The target was pyruvate synthase subunit PorC from Spirochaetota.

Target sequence: MIEKTVFYGFGGQGIISLGQIWAYCGMKEGLQVSFFPFYGAEKRGGIARANCIISSTDIASPNITCASSVVVMNQDSLAPAASVCASGGLLMVNSSLVADSEIKAVCDTEKKTSGNIFKIVAIPATEMAAKLGNAKIANMVMLGAAARYTGALILDSVQTILESFFPPSKHAFIPLNVEAIRAGVSLGHL

Starting minibinder sequence: DEDELFAELFPFFDAFDEQFAQNFKFMVELFKRNKKNKKSIEKFMNAYKKEFEKQLLENMSGFDDEEQEEILKKFEKLFSKFKKIVMKKSQ

Predicted complex (target, then binder):
Amino acid sequence: MIEKTVFYGFGGQGIISLGQIWAYCGMKEGLQVSFFPFYGAEKRGGIARANCIISSTDIASPNITCASSVVVMNQDSLAPAASVCASGGLLMVNSSLVADSEIKAVCDTEKKTSGNIFKIVAIPATEMAAKLGNAKIANMVMLGAAARYTGALILDSVQTILESFFPPSKHAFIPLNVEAIRAGVSLGHL
Amino acid sequence: DEDELFAELFPFFDAFDEQFAQNFKFMVELFKRNKKNKKSIEKFMNAYKKEFEKQLLENMSGFDDEEQEEILKKFEKLFSKFKKIVMKKSQ
């Protein structure tokens, strides 16, 4: 098994943390993992990216040129995300911040220029997070969605993992983040 | 020691916060856990170095050639120290 996942969004959307937690979950589930962060620099338009590889075998490089799945947190990330997504790959889009017409336009362009066709999942992650009490945990909704739709990770130790990543002063926020992750994991029960 | 080296490894990044320090420690752990033999670790670290150099060059387009060369030399030196830490703790 190998899952190559790229996370895209603005630097303030917790993209690097999202990728770290995903990779750490893979490690706790006994898999080989790779993590490579791309911080949101001015020349990248403030877009952050995290490459994560989850594998049952050794990983030779952190580079991802053709991702099995991509998470897209905002509209500006949509075009570069589609460019890195493999044909037949999974494109999970935060539909709270990316209009359906824009998703269709990018997919039409990729089909016309490259012949690429994607599996699209539209997740209103920012709205779901806001309903739970804090729109800023939309990245944790998308973490749960990534597990749900890739099947690569179970996330059965996620509370313990968040305790490792959050400083003690922020441990009071962990239950809300777990709730957001569970909301994303539950999306397939429509 | 590892925390001090972390501050030296990423001079390009002007913010050294708790998350950035945790990213460095996490990457050290990933290298050691995922690669059990010396050849595999060195191969993966060389691939990681190459990708990071590419990222540096993409973010340095506003610097002249001499400035870019100096930044890359500094990165090379710091990455060598990082590699020694990973290889020493892989025993």
């Amino acid at each position: 098994m190998i899952e190559k996942t790229v996370f895209y969004g603005f630097g303030g959307q917790g993209i690097i943390s999202l990728g770290q937690i995903w990779a750490y979950c893979g490690m706790k589930e006994g898999l080989q993992v790779s993590f490579f962060p791309f911080y949101g620099a001015e020349k990248r338009g403030g877009i952050a990216r995290a490459n994560c590889i989850i594998s049952s075998t050794d990983i030779a490089s952190p580079n991802i040129t053709c991702a099995s799945s991509v998470v897209v947190m905002n509209q500006d990330s949509l075009a570069p995300a589609a460019s890195v997504c493999a044909s037949g790959g999974l494109l999970m889009v935060n539909s709270s911040l990316v209009a359906d017409s824009e998703i269709k336009a990018v997919c039409d362009t990729e089909k016309k220029t490259s012949g690429n066709i994607f599996k699209i999942v539209a997740i209103p992650a920012t709205e779901m997070a806001a309903k739970l009490g804090n729109a800023k945990i939309a990245n944790m909704v998308m973490l749960g969605a990534a597990a749900r739709y890739t099947g690569a990770l179970i996330l059965d130790s996620v509370q313990t993992i968040l305790e490792s990543f959050f400083p003690p002063s922020k441990h009071a926020f962990i239950p809300l983040n777990v709730e957001a992750i569970r909301a994303g994991v539950s999306l397939g029960h429509l | 020691d590892e925390d001090e080296l972390f501050a030296e490894l990423f001079p390009f990044f002007d913010a050294f916060d708790e998350q950035f320090a945790q990213n460095f420690k996490f990457m050290v752990e990933l290298f050691k856990r995922n690669k059990k033999n010396k050849k595999s670790i060195e191969k993966f670290m060389n691939a990681y170095k190459k990708e990071f150099e590419k990222q540096l060059l993409e973010n340095m387009s506003g610097f002249d050639d001499e400035e870019q060369e100096e930044i890359l030399k500094k990165f090379e030196k710091l990455f060598s120290k990082f590699k020694k830490i990973v290889m020493k703790k892989s025993q």

All structures were predicted, and changes in binding were judged by a computed interface score rather than by experiment.

The first variant was Asn34Tyr/Ser40Thr/Tyr48Ile. In the starting binder, loop residue Asn34 hydrogen-bonded to the backbone of target Val33; on helix 3, Ser40 grazed target Asp58 and Tyr48 lay against target Phe36 and Pro62. The variant was inferior by the score, so the starting design remained the parent. It could not be placed reliably on the target. Losing the Asn34 amide or the Tyr48 ring may have contributed, but neither substitution was tested alone.

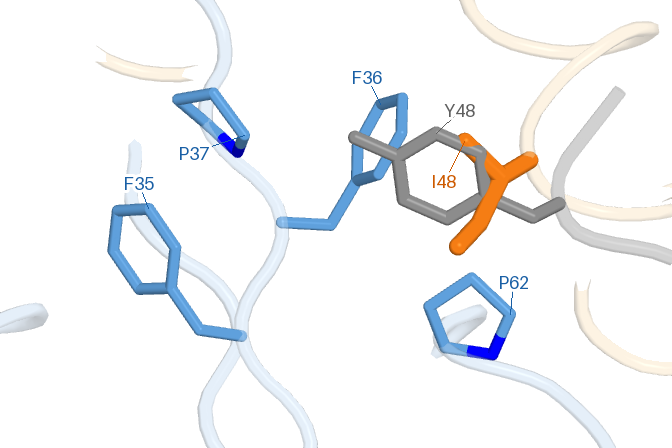
Tyr48Ile near target Phe36 and Pro62, with the old side chain gray, the new one orange and target residues blue. Throughout, dashed lines are the polar contacts of just the one model drawn; the text counts only contacts that most of the models share.

Gln22Met/Arg33Met/Phe44Arg/Asn59Leu altered helices 2 and 3. Binder Arg33 had contacted target Met27, and Phe44 had covered target Ser34 and Ile59 through Pro62, while Gln22 and Asn59 were peripheral. The score was essentially unchanged, and the parent was kept. Arg44 formed a salt bridge with target Asp58 and hydrogen bonds to the target backbone at Val33 and Ile59, possibly compensating for the lost aromatic packing.

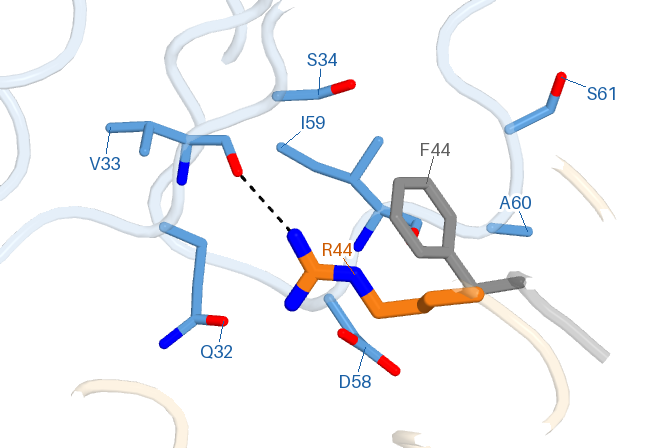
Phe44Arg with target Val33, Asp58 and Ile59.

Lys43Gln/Glu51Thr/Phe52Pro/Asn59Val fell within helix 3, where Glu51 and Phe52 both rested on target Phe36 and the other two residues made only glancing contact. By the score, this variant was far inferior, and no dependable binding mode emerged. Proline lacks the backbone NH needed within a helix, so Phe52Pro may have distorted helix 3 as well as removing an aromatic contact, although its effect was not isolated.

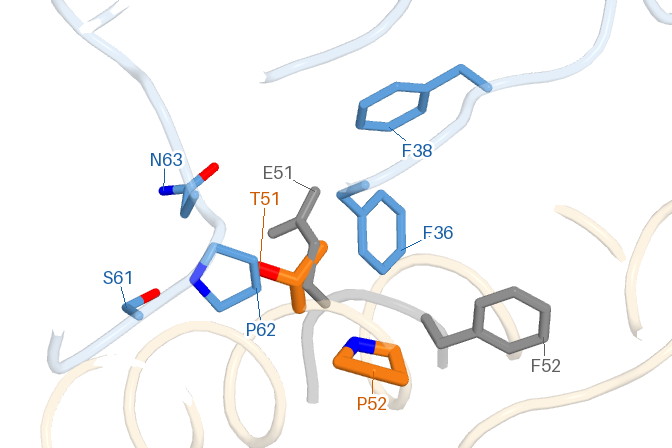
Glu51Thr/Phe52Pro, overlaid on the earlier design's pose, near target Phe36, Phe38 and Pro62.

Gln19Glu replaced a helix 2 amide that hydrogen-bonded to target Ser17. The variant scored about level with the parent and was not retained. Glu19 only brushed target Ile16 and Tyr39, and a hydrogen bond between binder Ser61 and target Lys43 also disappeared, suggesting that neither original bond contributed much.

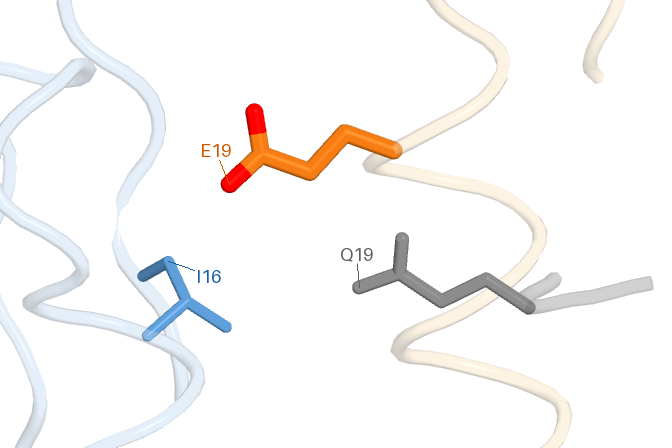
Gln19Glu near target Ile16, with the old binder overlaid on the new pose.

In Phe20Leu/Phe26Val/Glu29Gln/Phe44Tyr, three interface rings were exchanged. Binder Phe20 had touched target Tyr39, Phe26 had met target Gln20, Ala23, Tyr24 and Phe35, and Phe44 had spanned target Ser34 and the Ile59 loop; Glu29 had no consistent partner. The result was comparable by the score, and the parent stayed. Leu20 still reached target Tyr39, Val26 kept only target Gln20 and Tyr24, and Tyr44 added a hydrogen bond to target Ser34. Gains and losses may have balanced.

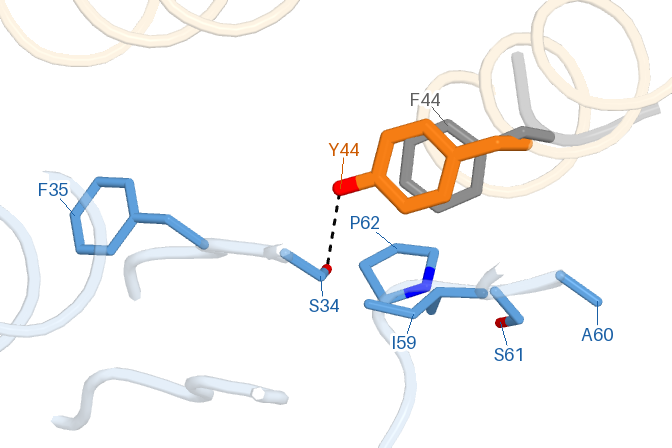
Phe44Tyr with target Ser34, Ile59, Ser61 and Pro62.

Gln19Leu put a nonpolar side chain in place of the hydrogen-bond partner of target Ser17. It was neither superior nor inferior by the score and was set aside. Leu19 settled against target Tyr39, which lost its hydrogen bond to binder Asn23. With amide, acid and hydrocarbon performing alike, binder position 19 appeared permissive.

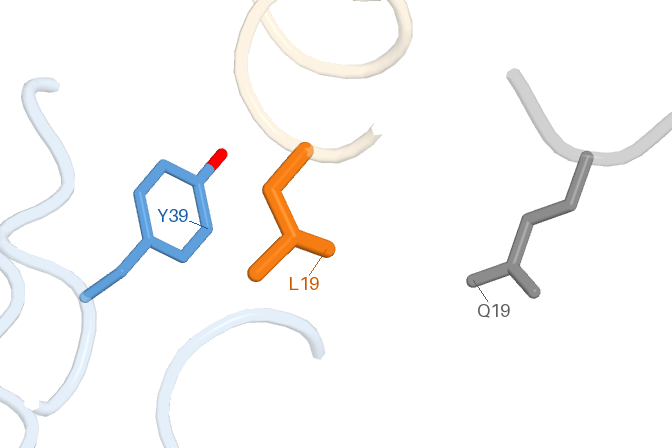
Gln19Leu beside target Tyr39, with the old binder superimposed on the new pose.

Lys35Trp changed a residue in the loop between helices 2 and 3 that had only skimmed target Gln32 and Asp58. This variant was superior by the score and became the parent. Trp35 hydrogen-bonded to target Gln32. A rigid indole, with its NH donor, may have engaged this target strand more consistently than a flexible lysine.

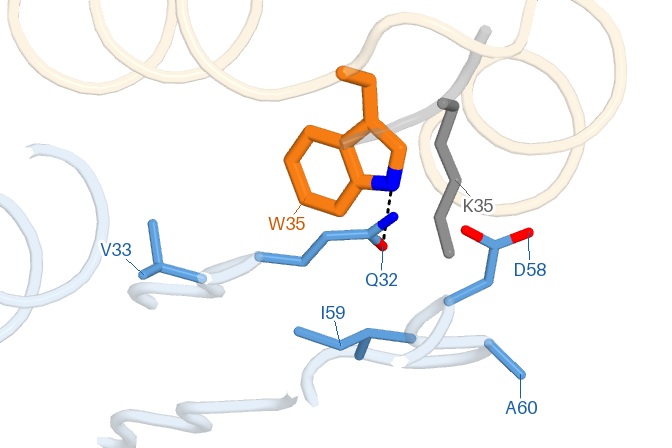
Lys35Trp with target Gln32, Val33 and Asp58.

Arg33Asn/Lys43Arg/Gln55Leu followed. In the parent, Arg33 hydrogen-bonded to target Tyr24 and touched target Met27, Lys43 grazed target Ala60, and Gln55 lay on target Phe38 and Tyr39 while bonding to the target backbone at Pro37 and Tyr39. The combination proved superior by the score and was carried forward. Asn33 kept the Met27 contact, Arg43 stayed marginal, and Leu55 nestled against target Phe36 and Phe38. Leucine plausibly suited these aromatic rings well enough to offset the lost hydrogen bonds, though the gain could not be assigned to one substitution.

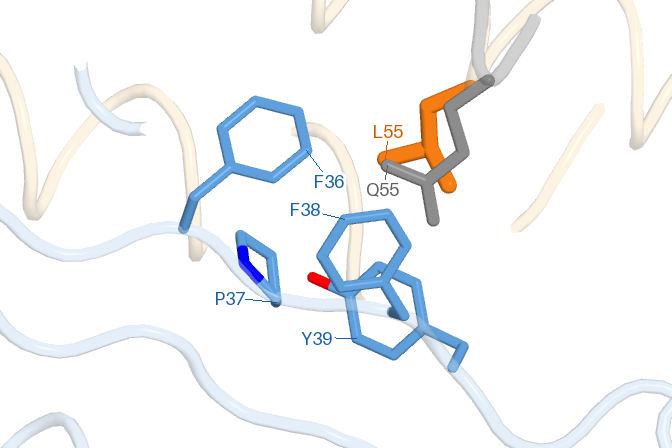
Gln55Leu with target Phe36, Pro37, Phe38 and Tyr39.

Arg43Tyr replaced a helix 3 residue that scarcely reached target Ala60. The score placed it as inferior, and Arg43 was kept. Tyr43 made fuller contact with target Ala60, so the contacts did not explain the decline.

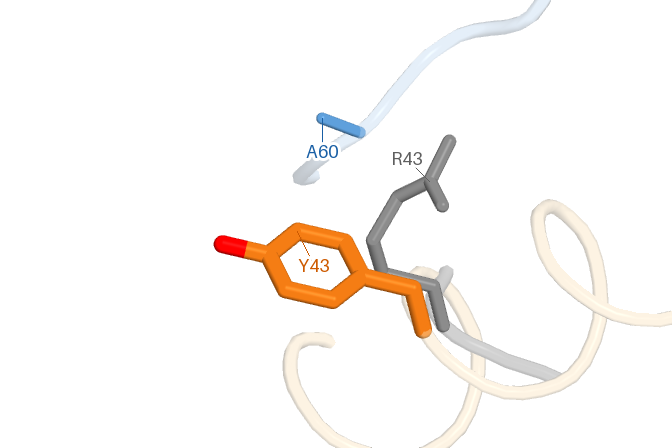
Arg43Tyr beside target Ala60.

Gln19Glu/Asn34Gln/Phe44Leu/Lys83Glu was spread across the binder. Gln19 had contacted target Tyr39, Asn34 target Gln32, and Phe44 target Ser34, Ile59, Ser61 and Pro62; Lys83, on helix 4, had no persistent contact. Superior by the score, this variant became the parent. Gln34 lay against target Val33 and hydrogen-bonded to its backbone, while Leu44 retained target Ile59 and Ser61. Target Tyr39 gained hydrogen bonds with binder Asn59 and the Phe20 backbone. The longer amide at position 34 may have reached the strand more easily, whereas Gln19Glu alone had been neutral in an earlier parent.

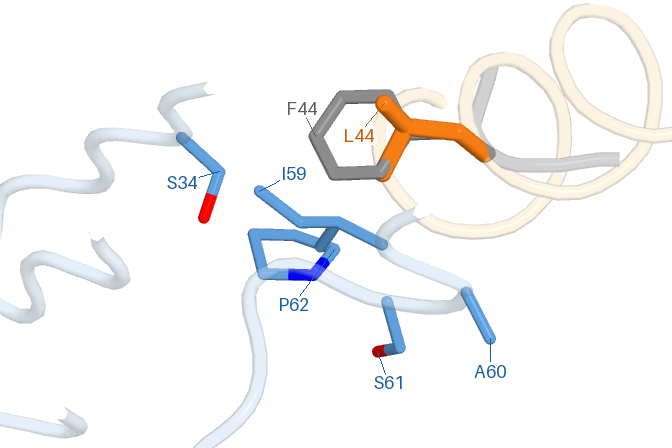
Phe44Leu with target Ser34, Ile59, Ser61 and Pro62.

Leu30Gln/Ala47Tyr/Glu51Tyr affected three binder contacts: Leu30 with target Met27 and Val33, Ala47 with target Ser61, and Glu51 with target Phe36. It was markedly inferior by the score and was discarded. The prediction gave no trustworthy arrangement of the complex. A polar amide on a hydrophobic patch, or bulky rings crowding the helix 3 face, could have been responsible.

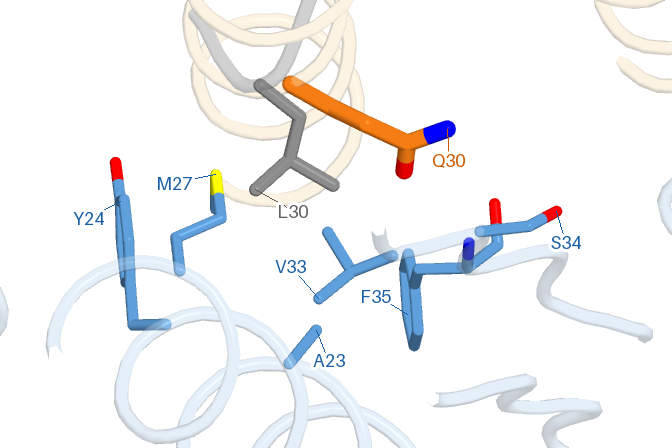
Leu30Gln with target Met27, Val33 and Phe35.

Next came Asn23Tyr/Asn33Phe/Gln34Leu/Ala47Ser. Binder Asn23 and Gln34 had hydrogen-bonded to target Gln20 and the target Val33 backbone, respectively, while Asn33 touched target Met27 and Ala47 touched target Ser61. The variant was inferior by the score and was not adopted. The binder shifted: Phe33 spread over a target patch including Tyr24, Met27 and Phe35, and Ser47 bonded to the backbone of target Ala60, but Tyr23 and Leu34 had no stable partners. The new packing apparently did not replace the amides, which may have held the binder in register.

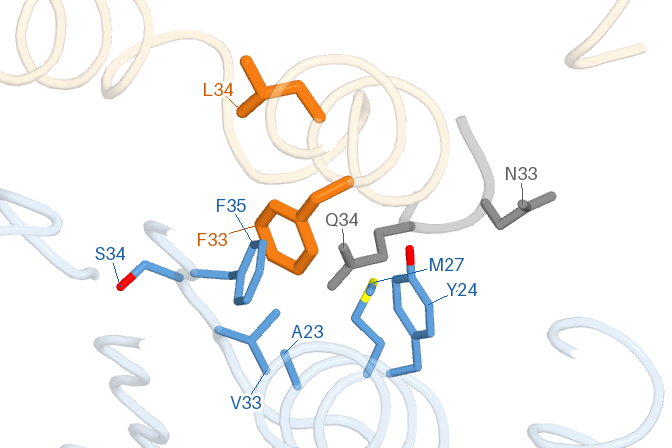
Asn33Phe/Gln34Leu near target Tyr24, Met27, Val33 and Phe35, with the old binder overlaid on the new pose.

In Lys36Arg/Glu58His/Asn59Leu, the residues replaced were Lys36, which leaned on target Gln32; Glu58, which formed a salt bridge with target Arg44; and Asn59, which hydrogen-bonded to target Tyr39. The score rated this variant superior, making it the parent. Arg36 hydrogen-bonded to target Gln32 and the Val33 backbone, Leu59 rested on target Tyr39, and His58 made little contact. The multiple donors of arginine, the nonpolar surface of leucine, or both may have outweighed the lost salt bridge.

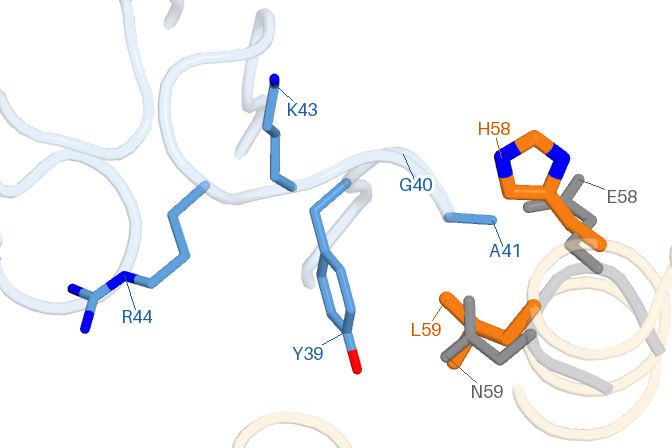
Glu58His/Asn59Leu with target Tyr39, Gly40 and Arg44.

Phe26His/Leu30Val/Glu51Ile was then examined. Binder Phe26 had sat among target Gln20, Tyr24, Phe35 and Phe165, Leu30 against target Met27 and Val33, and Glu51 against target Phe36 and Asn63. The outcome was far inferior by the score, and the parent stood. His26 hydrogen-bonded to target Gln20 and Tyr39 but left Tyr24 and Phe165, Val30 hardly reached the target, and binder Asn23 lost its bond to target Gln20. Ile51 preserved the glutamate's contacts. Reduced hydrophobic packing along helix 2 was a likely cause. Since Val26 had been tolerated in another combination, polarity may have mattered more than size at that position.

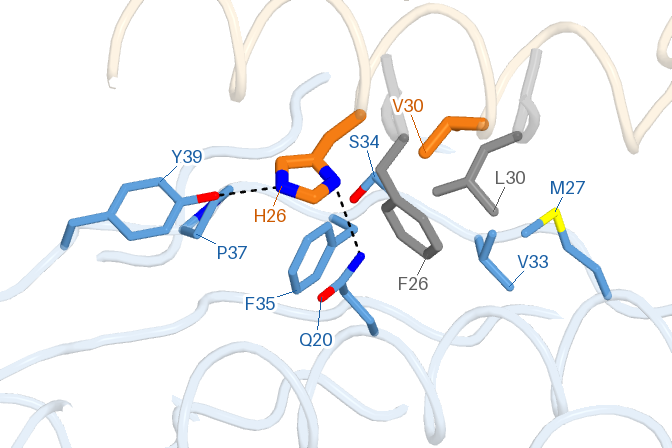
Phe26His/Leu30Val with target Gln20, Met27, Val33, Phe35 and Tyr39.

Met27Ile changed a binder helix 2 residue that had no lasting contact with the target. The substitution was superior by the score and was retained. Ile27 engaged target Phe35 and Phe36, and binder Asn23 also gained contact with target Phe35. The branched, less flexible side chain probably presented a better-defined hydrophobic surface to this aromatic strand.

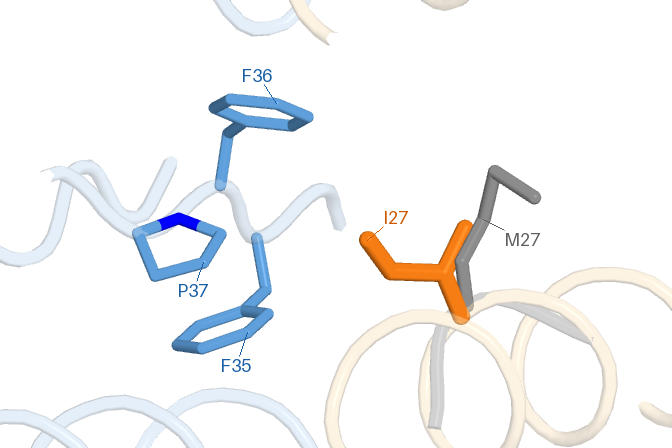
Binder Met27Ile with target Phe35, Phe36 and Pro37.

Asp17Asn/Glu19Gln/Leu30Ile/Leu44Ile exchanged residues for others of similar size. Binder Asp17 had hydrogen-bonded to target Tyr39, and Glu19 had lain against it; Leu30 had touched target Met27 and Val33, and Leu44 target Ile59 and Ser61. The score showed no clear difference, so the parent was kept. Both Tyr39 contacts persisted, suggesting that they did not require a negative charge. Ile30 retained only target Val33, and Ile44 met target Ile59 and Ala60.

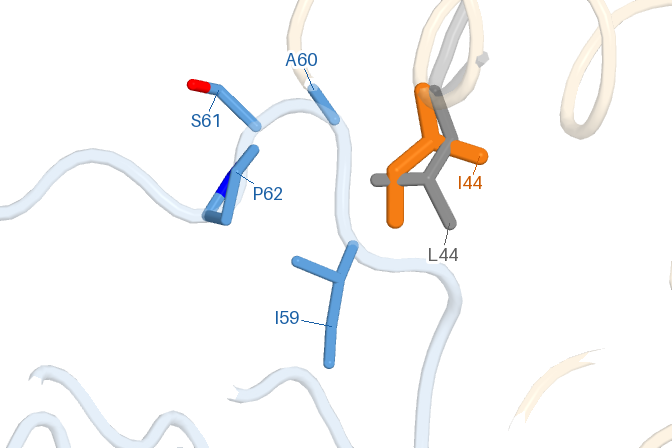
Leu44Ile with target Ile59, Ala60 and Ser61.

The best design overall was the Met27Ile variant, which also carried Lys35Trp, Arg33Asn/Lys43Arg/Gln55Leu, Gln19Glu/Asn34Gln/Phe44Leu/Lys83Glu and Lys36Arg/Glu58His/Asn59Leu. It was far superior to the starting design by the score, and its interface was predicted with confidence.

Final sequence: DEDELFAELFPFFDAFDEEFAQNFKFIVELFKNQWRNKKSIERLMNAYKKEFEKLLLHLMSGFDDEEQEEILKKFEKLFSKFEKIVMKKSQ

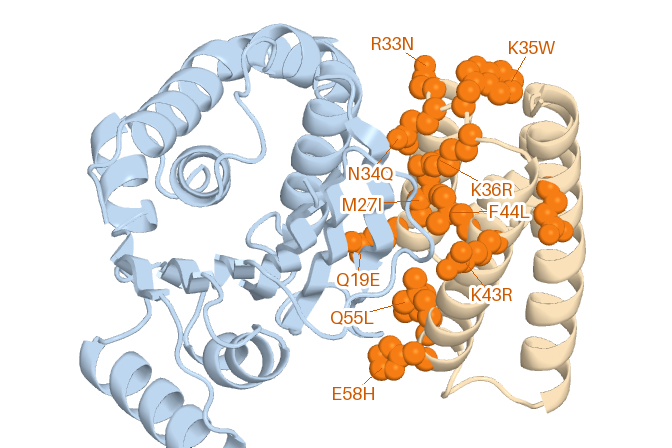
The final complex, with the target pale blue, the binder pale orange and side chains that differ from the start as orange spheres.

Taken together, the predictions favored a hydrophobic binder face over the target's aromatic strand and adjoining loop: Ile27, Tyr48, Phe52 and Leu55 around target Phe36, with Leu55 and Leu59 on target Tyr39. On helix 2, they favored nonpolar residues at position 26, facing target Tyr24 and Phe35, and at position 30, where leucine or isoleucine reached target Val33. Hydrogen-bonding side chains bordered this face, with Asn23 engaging target Gln20, and Gln34 and Arg36 engaging the target strand at Gln32 and Val33. Only Ile27 and Trp35 were shown individually to improve predicted binding, and Trp35 was not among the final interface contacts. Binder positions 19 and 44 accepted varied chemistry.

The predictions disfavored tyrosine at binder position 43. They also disfavored combinations that put proline in helix 3, introduced polar residues at 26 or 30, shortened Leu30, placed tyrosines at 47 and 51, or removed the amides at 23 and 34. Added contact alone did not ensure better predicted binding, particularly when the central packing or its bordering hydrogen bonds were lost in exchange.